# Recognition of a PadR-family protein by an antibody Fv

The target was a protein from Bacillota containing the N-terminal domain of a PadR transcription regulator. Its binding site combined two strands, the loop between them and the end of a nearby helix.

Target sequence: MRKSELLKGSTEMVLLSILKNRDMYGYEIIEELKRISDGYLIFKEGMLYPALKKLEEKELVKSYWRDSLEGPSRKYYYITKNGVRELKEQITEWELFHEIFNKVVHHQK

Starting antibody: VH: QVQLVQSGAEVKKPGASVKVSCKAFGYTFTKHNIHWVRQAPGQGLEWVGWIVTRNGSTNYAQKFQGRVTMTRDTSISTAYMELSRLRSDDTAVYYCAREGGPYGQLNIWGQGTMVTVSS VL: DIQMTQSPSSVSASVGDRVTIACRASESISNYLNWYQQRPGKAPQLLIYAASKLQSGVPSRFSGSGSGTDFTLTINSLQPEDFATYYCQQSQHGMATFGGGTKLEIK

In silico complex, binder last:
Amino acid sequence: MRKSELLKGSTEMVLLSILKNRDMYGYEIIEELKRISDGYLIFKEGMLYPALKKLEEKELVKSYWRDSLEGPSRKYYYITKNGVRELKEQITEWELFHEIFNKVVHHQK
Amino acid sequence: QVQLVQSGAEVKKPGASVKVSCKAFGYTFTKHNIHWVRQAPGQGLEWVGWIVTRNGSTNYAQKFQGRVTMTRDTSISTAYMELSRLRSDDTAVYYCAREGGPYGQLNIWGQGTMVTVSS
Amino acid sequence: DIQMTQSPSSVSASVGDRVTIACRASESISNYLNWYQQRPGKAPQLLIYAASKLQSGVPSRFSGSGSGTDFTLTINSLQPEDFATYYCQQSQHGMATFGGGTKLEIK
Repeated sequence: MRKSELLKGSTEMVLLSILKNRDMYGYEIIEELKRISDGYLIFKEGMLYPALKKLEEKELVKSYWRDSLEGPSRKYYYITKNGVRELKEQITEWELFHEIFNKVVHHQK
Repeated sequence: QVQLVQSGAEVKKPGASVKVSCKAFGYTFTKHNIHWVRQAPGQGLEWVGWIVTRNGSTNYAQKFQGRVTMTRDTSISTAYMELSRLRSDDTAVYYCAREGGPYGQLNIWGQGTMVTVSS
Repeated sequence: DIQMTQSPSSVSASVGDRVTIACRASESISNYLNWYQQRPGKAPQLLIYAASKLQSGVPSRFSGSGSGTDFTLTINSLQPEDFATYYCQQSQHGMATFGGGTKLEIK
């Protein structure tokens, strides 16, 4: 499975995880994910904003505008309490999935 | 000079509405959000909400949701707060304040508008 | 919703004293904490933003510290003009919440 397909399946978990730490606007999310993943996670705006919109429709994140010293007001996103609960469930399921798949992939005989 | 100048004191009866204005001077109005904060006599500060002056987006404290409307007119650099279905415990000084940076700090405050709600 | 608890609600002190005012958030707000001074009959004025950064024109005897949930405002060498009420304010999630205030009375 290629990187792009893996990323599609984990986009919600990745975005909820980064937003659990603090509120961020879109550019900030892109740069922070790139930074913490040593350049592995490169989100383009065309992938990011539809994903954030979907999370907002599910009430897992919310958004607001805020003033910025460097320029105009920016749209910030933050994880909701429902989002934190959903993230915890997704992480638990991912850890189980990863453990089981490692057993299968590395199965001898 | 950078300042916010508010409309004058209002006396209203219960059930009425009030609209307070806040005119900005000395800075680019659409680069700074405007907050509204009230203070009942002898009480502390209570956040009512804010408006993004650039696009008109609003956030209200839950207590005021459904009774408050914040608007602005960018052509005259003026923000407005309208509070409806007034009751006696809405008696307060209402301040507008400018958001000065990314930490939500309110660095410029209007002089306040006393709104008195009495029978 | 994030609740802000300020203590003490009032304090009496003498000119020259060091005064410390505490503010506690119900959940982590990082350094999104601002402090205001309000003199009687006046609008509030910003003292400190981002927990510890001094607003332009504010005397250096004012300082702020803390992050996460616990914050303090300190006034070193209290002056007569510092008689006022002090408020903390959090600003996470496009909302704001003020503490209940601390009235500083000069003996």

Numbering is sequential along each chain. Antibody residues are marked VH or VL, and unmarked residues belong to the target. All structures and binding outcomes were computed, and none was tested by experiment.

At the start, VH E99 formed a salt bridge with R66, and VH H32 hydrogen-bonded to D67. VH W50 lay against Y64 and R66, and VH V52 against W65. The VL S91 backbone bonded to R66, while VL H93 engaged D23 and Y78. Each variant was made from and compared with the best design so far, called the template.

## Tyrosine at VH 33, glutamine at VH 101

With VH N to Y at position 33 and G to Q at position 101, the variant was predicted to bind about as well as the template. Both original residues had only grazed the target. Both replacements hydrogen-bonded to the D67 backbone, and VH Y33 rested against R66 and D67. However, the pose shifted: VH R54 gained a salt bridge to D67, while packing against Y64 and W65 was lost. Gains and losses may have cancelled, and the template stayed.

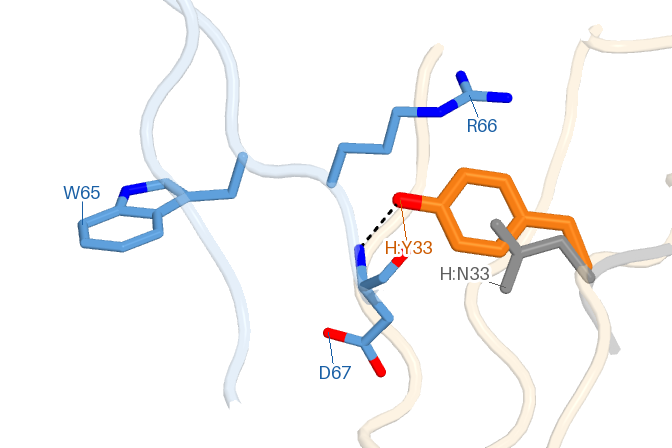
VH N to Y at position 33 near W65, R66 and D67, with the old binder overlaid on the new pose (old side chain gray, new orange, target blue). Here and below, any dashes link polar atoms that lie close in one sampled model; the discussion ignores those that don't recur across predictions.

## Tyrosine at VH 102, serine at VH 104

Predicted binding after VH P to Y at position 102 and G to S at position 104 was essentially unchanged. Both positions went from marginal contact to hydrogen bonding with R66, the tyrosine through its backbone, and VH Y102 also met Y76. The added contacts brought no evident benefit, and neither mutation was kept.

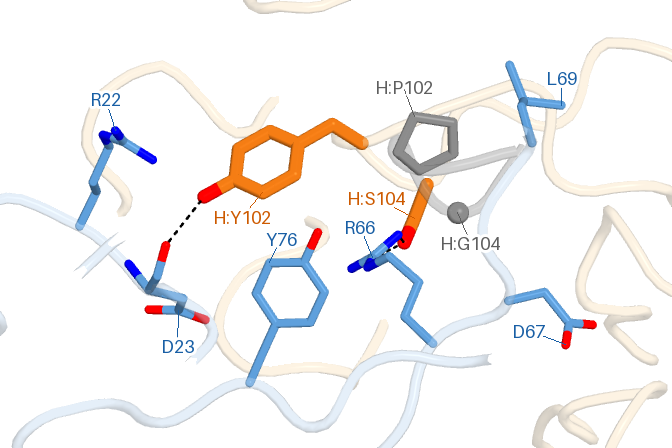
VH P to Y at position 102 and G to S at position 104, near R66, L69 and Y76.

## Isoleucine at VH 57, aspartate at VH 104

VH S to I at position 57 with G to D at position 104 was expected to impair binding severely. The original residues had skimmed W65 and R66, respectively. Aspartate might seem a natural partner for R66, but the variant could not be placed reliably on the target and was discarded.

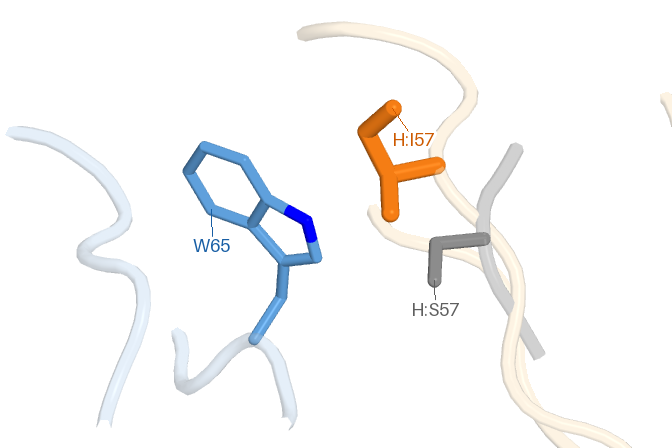
VH S to I at position 57, beside W65.

## Glutamine at VH 104, arginine at VL 32

Modelled binding with VH G to Q at position 104 and VL Y to R at position 32 worsened. Both original residues had bordered R66, so crowding or charge repulsion was plausible, although no dependable pose emerged to show either. The template was retained.

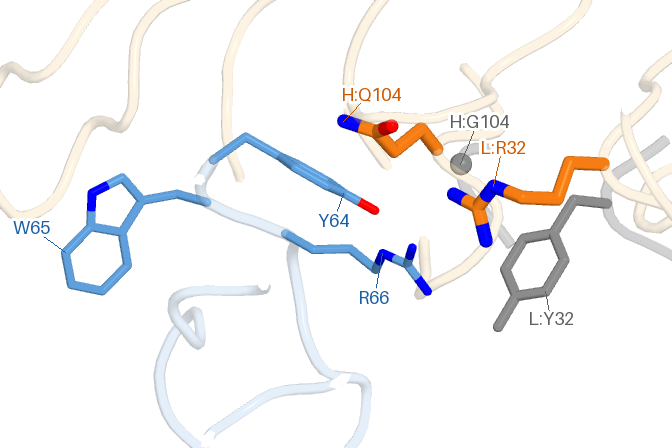
VL Y to R at position 32 and VH G to Q at position 104, near Y64, W65 and R66.

## Threonine at VL 91, arginine at VL 93

The variant with VL S to T at position 91 and H to R at position 93 was predicted to bind tighter than the template. VL R93 gave up the histidine's side-chain bond to D23, but kept the backbone bond and the packing against Y78, and reached the I79 backbone. VL Q92 settled against R22 and D23, while VL T91 lost the bond to R66. Arginine's long reach toward backbone carbonyls offered a plausible reason for the gain. Both mutations entered the template.

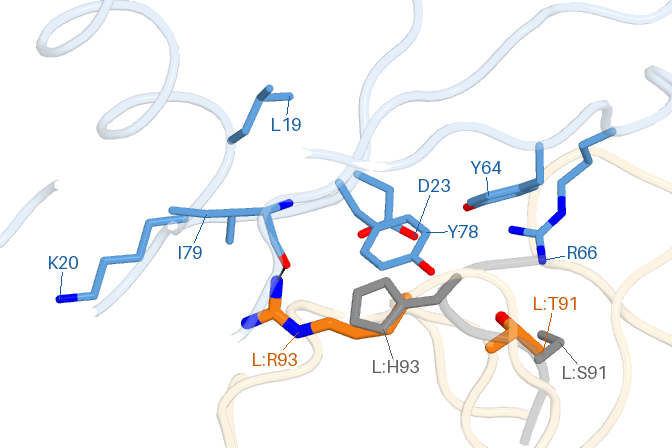
VL H to R at position 93 and S to T at position 91, near D23, R66, Y78 and I79.

## Glutamate at VL 91, valine at VL 93

Computed binding after VL T to E at position 91 and R to V at position 93 was greatly reduced, and the pair was dropped. No reliable pose was found. Valine could not have supplied the arginine's bond to I79, and glutamate introduced a charge where threonine had only brushed R66. Either could have contributed.

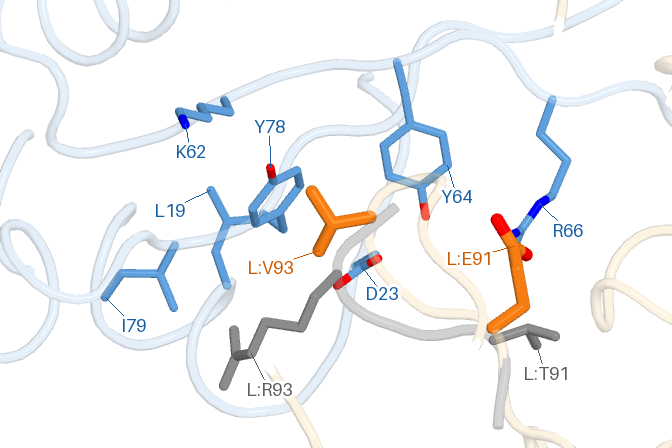
VL R to V at position 93 and T to E at position 91, overlaid on the earlier pose near D23, R66 and I79.

## Asparagine at VH 31, histidine at VL 93

VH K to N at position 31 with VL R to H at position 93 was predicted to impair binding. VH N31 remained peripheral, like the lysine. VL H93 contacted D23 and Y78 but lacked the bond to I79, and VL Q92 lost its hold on R22 and the D23 backbone. This pointed toward the arginine's value without isolating it, and the template stood.

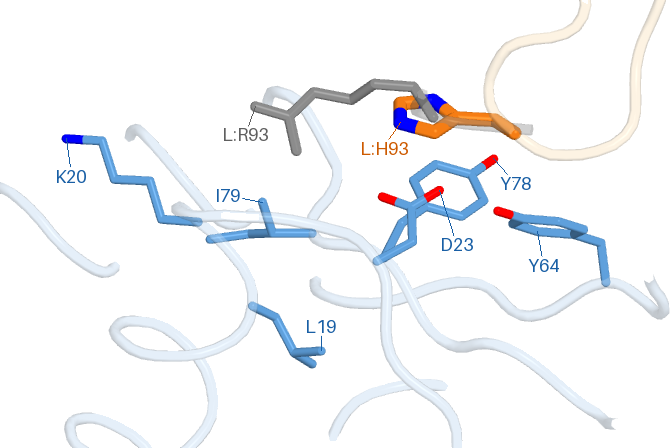
VL R to H at position 93, near D23, Y78 and I79.

## Phenylalanine at VH 50, tyrosine at VH 53

Predicted binding with VH W to F at position 50 and T to Y at position 53 held roughly steady. The smaller VH F50 lost the tryptophan's packing against Y64 and R66, while VH Y53, like threonine, scarcely reached D67. That packing seemed dispensable here, but neither mutation was adopted.

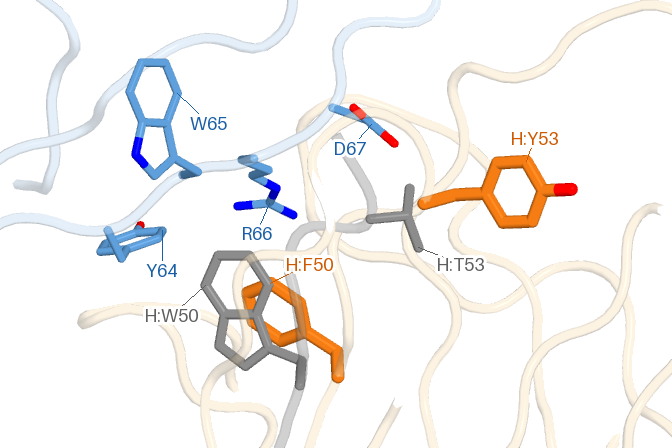
VH W to F at position 50 and T to Y at position 53, near Y64, R66 and D67.

## Glutamines at VH 99 and VL 32

With VH E to Q at position 99 and VL Y to Q at position 32, the variant was expected to bind far more weakly than the template. It had no trustworthy pose and was rejected. Neutral glutamine could not reproduce the salt bridge from VH E99 to R66. This seemed the likelier cause, since VL Y32 had made only glancing contacts with R22 and R66.

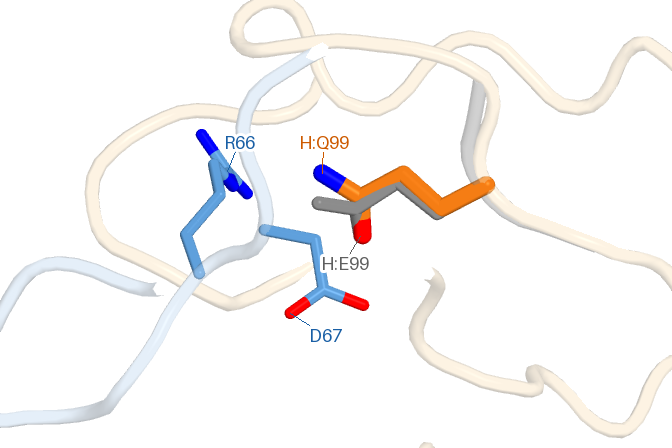
VH E to Q at position 99, overlaid on the earlier pose beside R66 and D67.

## Tryptophan at VH 101, tyrosine at VL 93

Modelled binding after VH G to W at position 101 and VL R to Y at position 93 was reduced. Where glycine had grazed L69, VH W101 lay against R66 and S68 and hydrogen-bonded to Y76. VL Y93 retained contact with D23 and Y78 but lost the bond to I79. That loss, or strain from replacing a loop glycine, may have outweighed the new packing. The template stayed.

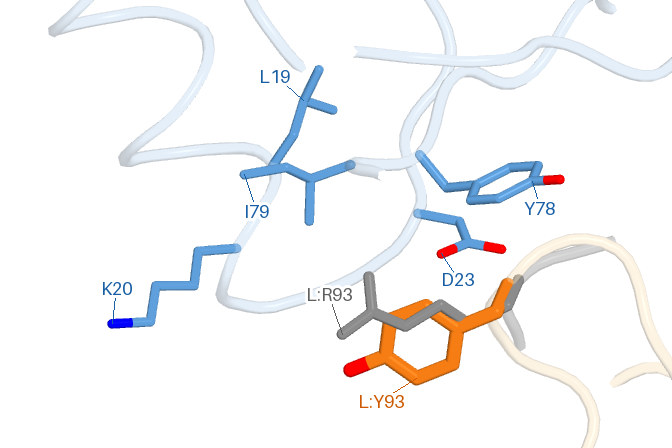
VL R to Y at position 93, near D23, Y78 and I79.

## Arginine at VH 31, serine at VL 91

VH K to R at position 31 with VL T to S at position 91 was predicted to improve binding. Lysine had hardly engaged the target loop, whereas VH R31 formed a salt bridge with D67 and bonded to the G71 backbone. Its broad guanidinium group appeared well suited to bridging them. VL S91 made only light contact. Elsewhere, VH H32 gained packing against D67 and VL R93 moved off Y78. This variant became the template, restoring the original VL serine.

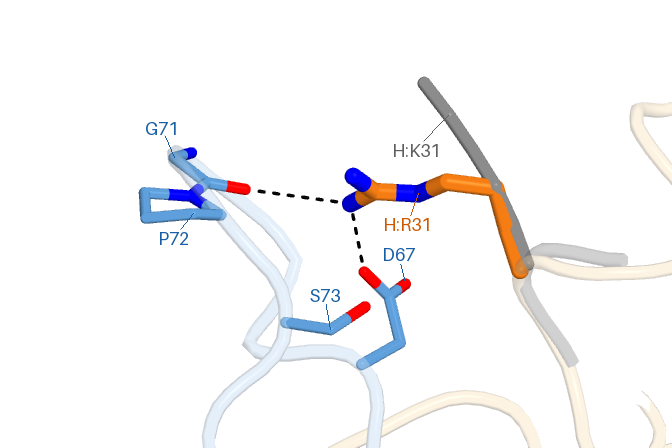
VH K to R at position 31 near D67 and G71, with the old binder overlaid on the new pose.

## Tryptophan at VH 52, tyrosine at VH 100

Computed binding with VH V to W at position 52 and G to Y at position 100 improved. Small residues with little contact gave way to rings, with VH W52 against W65 and S73, and VH Y100 against L69. Covering this largely nonpolar surface probably outweighed the lost contacts of VH R54 with W65 and VH N59 with Y78. Both mutations were carried forward.

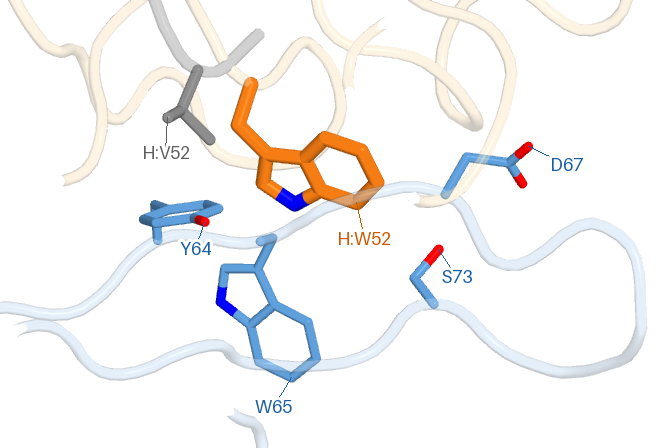
VH V to W at position 52, near W65 and S73.

## Glutamine at VL 91, tryptophan at VL 93

The variant with VL S to Q at position 91 and R to W at position 93 was predicted to bind far more weakly than the template. By this stage VL R93 hydrogen-bonded to the backbones of L19 and K20 and leaned on I79. Tryptophan exchanged these contacts for packing along K20, N21 and R22, apparently a poor substitute. VL Q91 gained a bond to R66, but VL Q92 lost contact with R22. Neither mutation was kept.

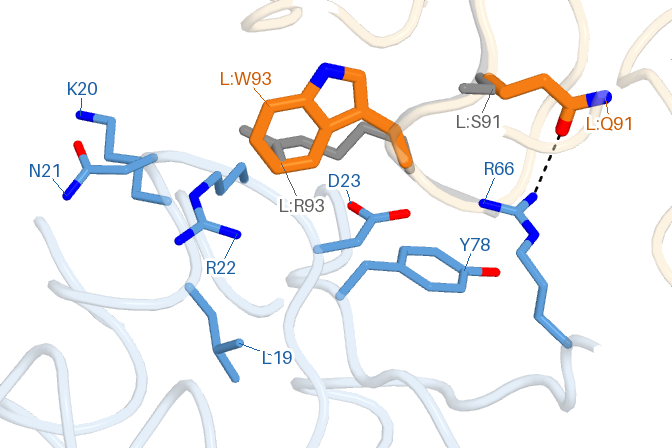
VL R to W at position 93 and S to Q at position 91, near K20, N21, R22 and R66.

## Phenylalanine at VH 100, glutamine at VL 93

Expected binding after VH Y to F at position 100 and VL R to Q at position 93 was reduced, leaving the template in place. VH F100 still covered L69. The shorter, neutral VL Q93 kept the backbone bond to D23 but lay against Y78, without the bonds to L19 and K20, which suggested a cause.

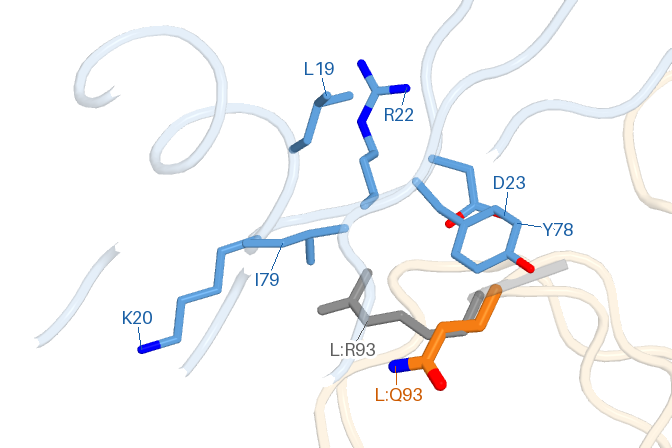
VL R to Q at position 93, near L19, K20, D23 and Y78.

## Aspartate at VH 101, glutamate at VH 104

VH G to D at position 101 with G to E at position 104 was predicted to impair binding sharply. Both glycines had lain near R66, with VH G101 also near D67. Repulsion from D67 or distortion of the antibody loop was possible, but the pose was too uncertain to tell. The variant was set aside.

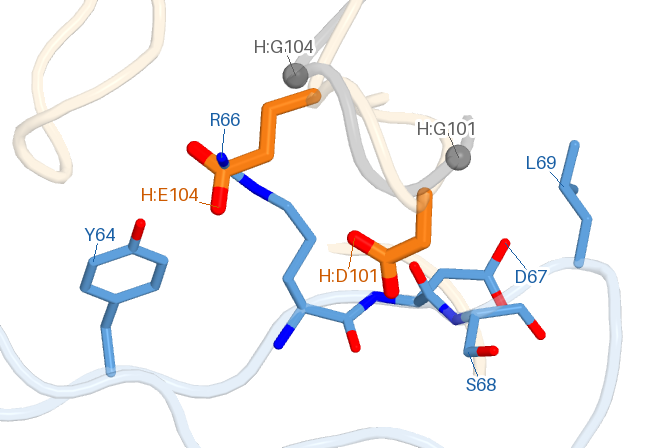
VH G to E at position 104 and G to D at position 101, overlaid on the earlier pose near R66 and D67.

## Phenylalanine at VH 100, lysine at VL 93

Modelled binding with VH Y to F at position 100 and VL R to K at position 93 worsened, so the template stood. Packing against L69 again survived. VL K93 bonded to the I79 backbone instead of those of L19 and K20, suggesting that charge alone could not replace arginine. However, this variant and the VL Q93 variant both lacked the VH Y100 hydroxyl, which might also have mattered.

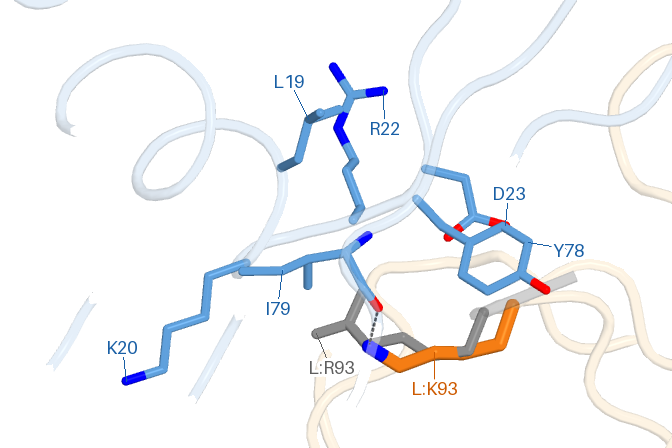
VL R to K at position 93, near L19, K20, Y78 and I79.

## Tyrosines at VH 50 and VH 102

With VH W to Y at position 50 and P to Y at position 102, the variant was expected to bind more weakly than the template. VH Y102 traded the proline's packing against L69 for extensive contacts between R66 and R74. Meanwhile, VH Y50 largely withdrew from Y64, VH H32 from D67 and VH W52 from S73. Since VH Y102 had been tolerated earlier, any cost probably depended on its neighbours. The pair was dropped.

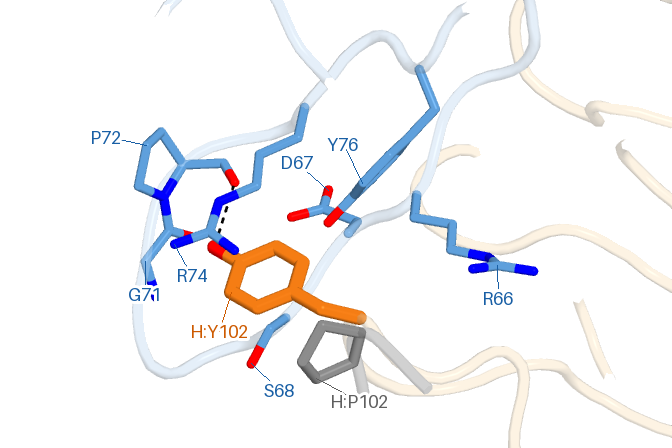
VH P to Y at position 102, near R66, D67, G71 and R74.

## Glutamine at VH 31, proline at VL 92

Predicted binding after VH R to Q at position 31 and VL Q to P at position 92 was greatly reduced. Glutamine removed the charge that had paired with D67, while proline replaced a side chain resting against R22 and D23 and may have distorted its loop. Without a credible pose, both explanations remained conjecture, and the template was retained.

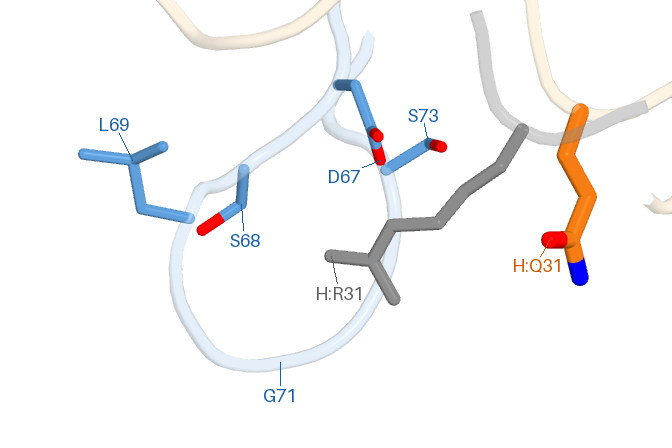
VH R to Q at position 31, near D67 and G71.

## The final design and the target's preferences

The best design carried VH K to R at position 31, V to W at position 52 and G to Y at position 100, together with VL H to R at position 93. It had a confidently modelled interface and was predicted to bind far better than the starting antibody.

Final sequence: VH: QVQLVQSGAEVKKPGASVKVSCKAFGYTFTRHNIHWVRQAPGQGLEWVGWIWTRNGSTNYAQKFQGRVTMTRDTSISTAYMELSRLRSDDTAVYYCAREYGPYGQLNIWGQGTMVTVSS VL: DIQMTQSPSSVSASVGDRVTIACRASESISNYLNWYQQRPGKAPQLLIYAASKLQSGVPSRFSGSGSGTDFTLTINSLQPEDFATYYCQQSQRGMATFGGGTKLEIK

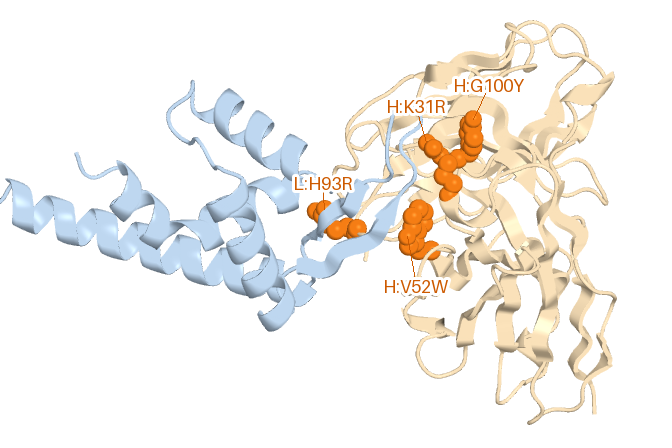
The final complex, with the target pale blue, the binder pale orange and side chains that differ from the start as orange spheres.

The predictions favored complementary charges at neighbouring target residues, with VH E99 facing R66 and VH R31 facing D67. At the helix end they favored VL R93, a long hydrogen-bond donor for the L19 and K20 backbones, supported by VL Q92 and VL G94 at D23. Aromatic side chains at VH 52 and VH 100 completed the interface over W65 and L69. Because the mutations came in pairs, these individual roles remained inferences.

The predictions argued against neutralizing either salt bridge, replacing VL R93, or putting anything larger than serine at VH 104, even an acid that might have paired with R66. Added contacts alone were a poor guide, particularly when they came at the expense of these polar anchors.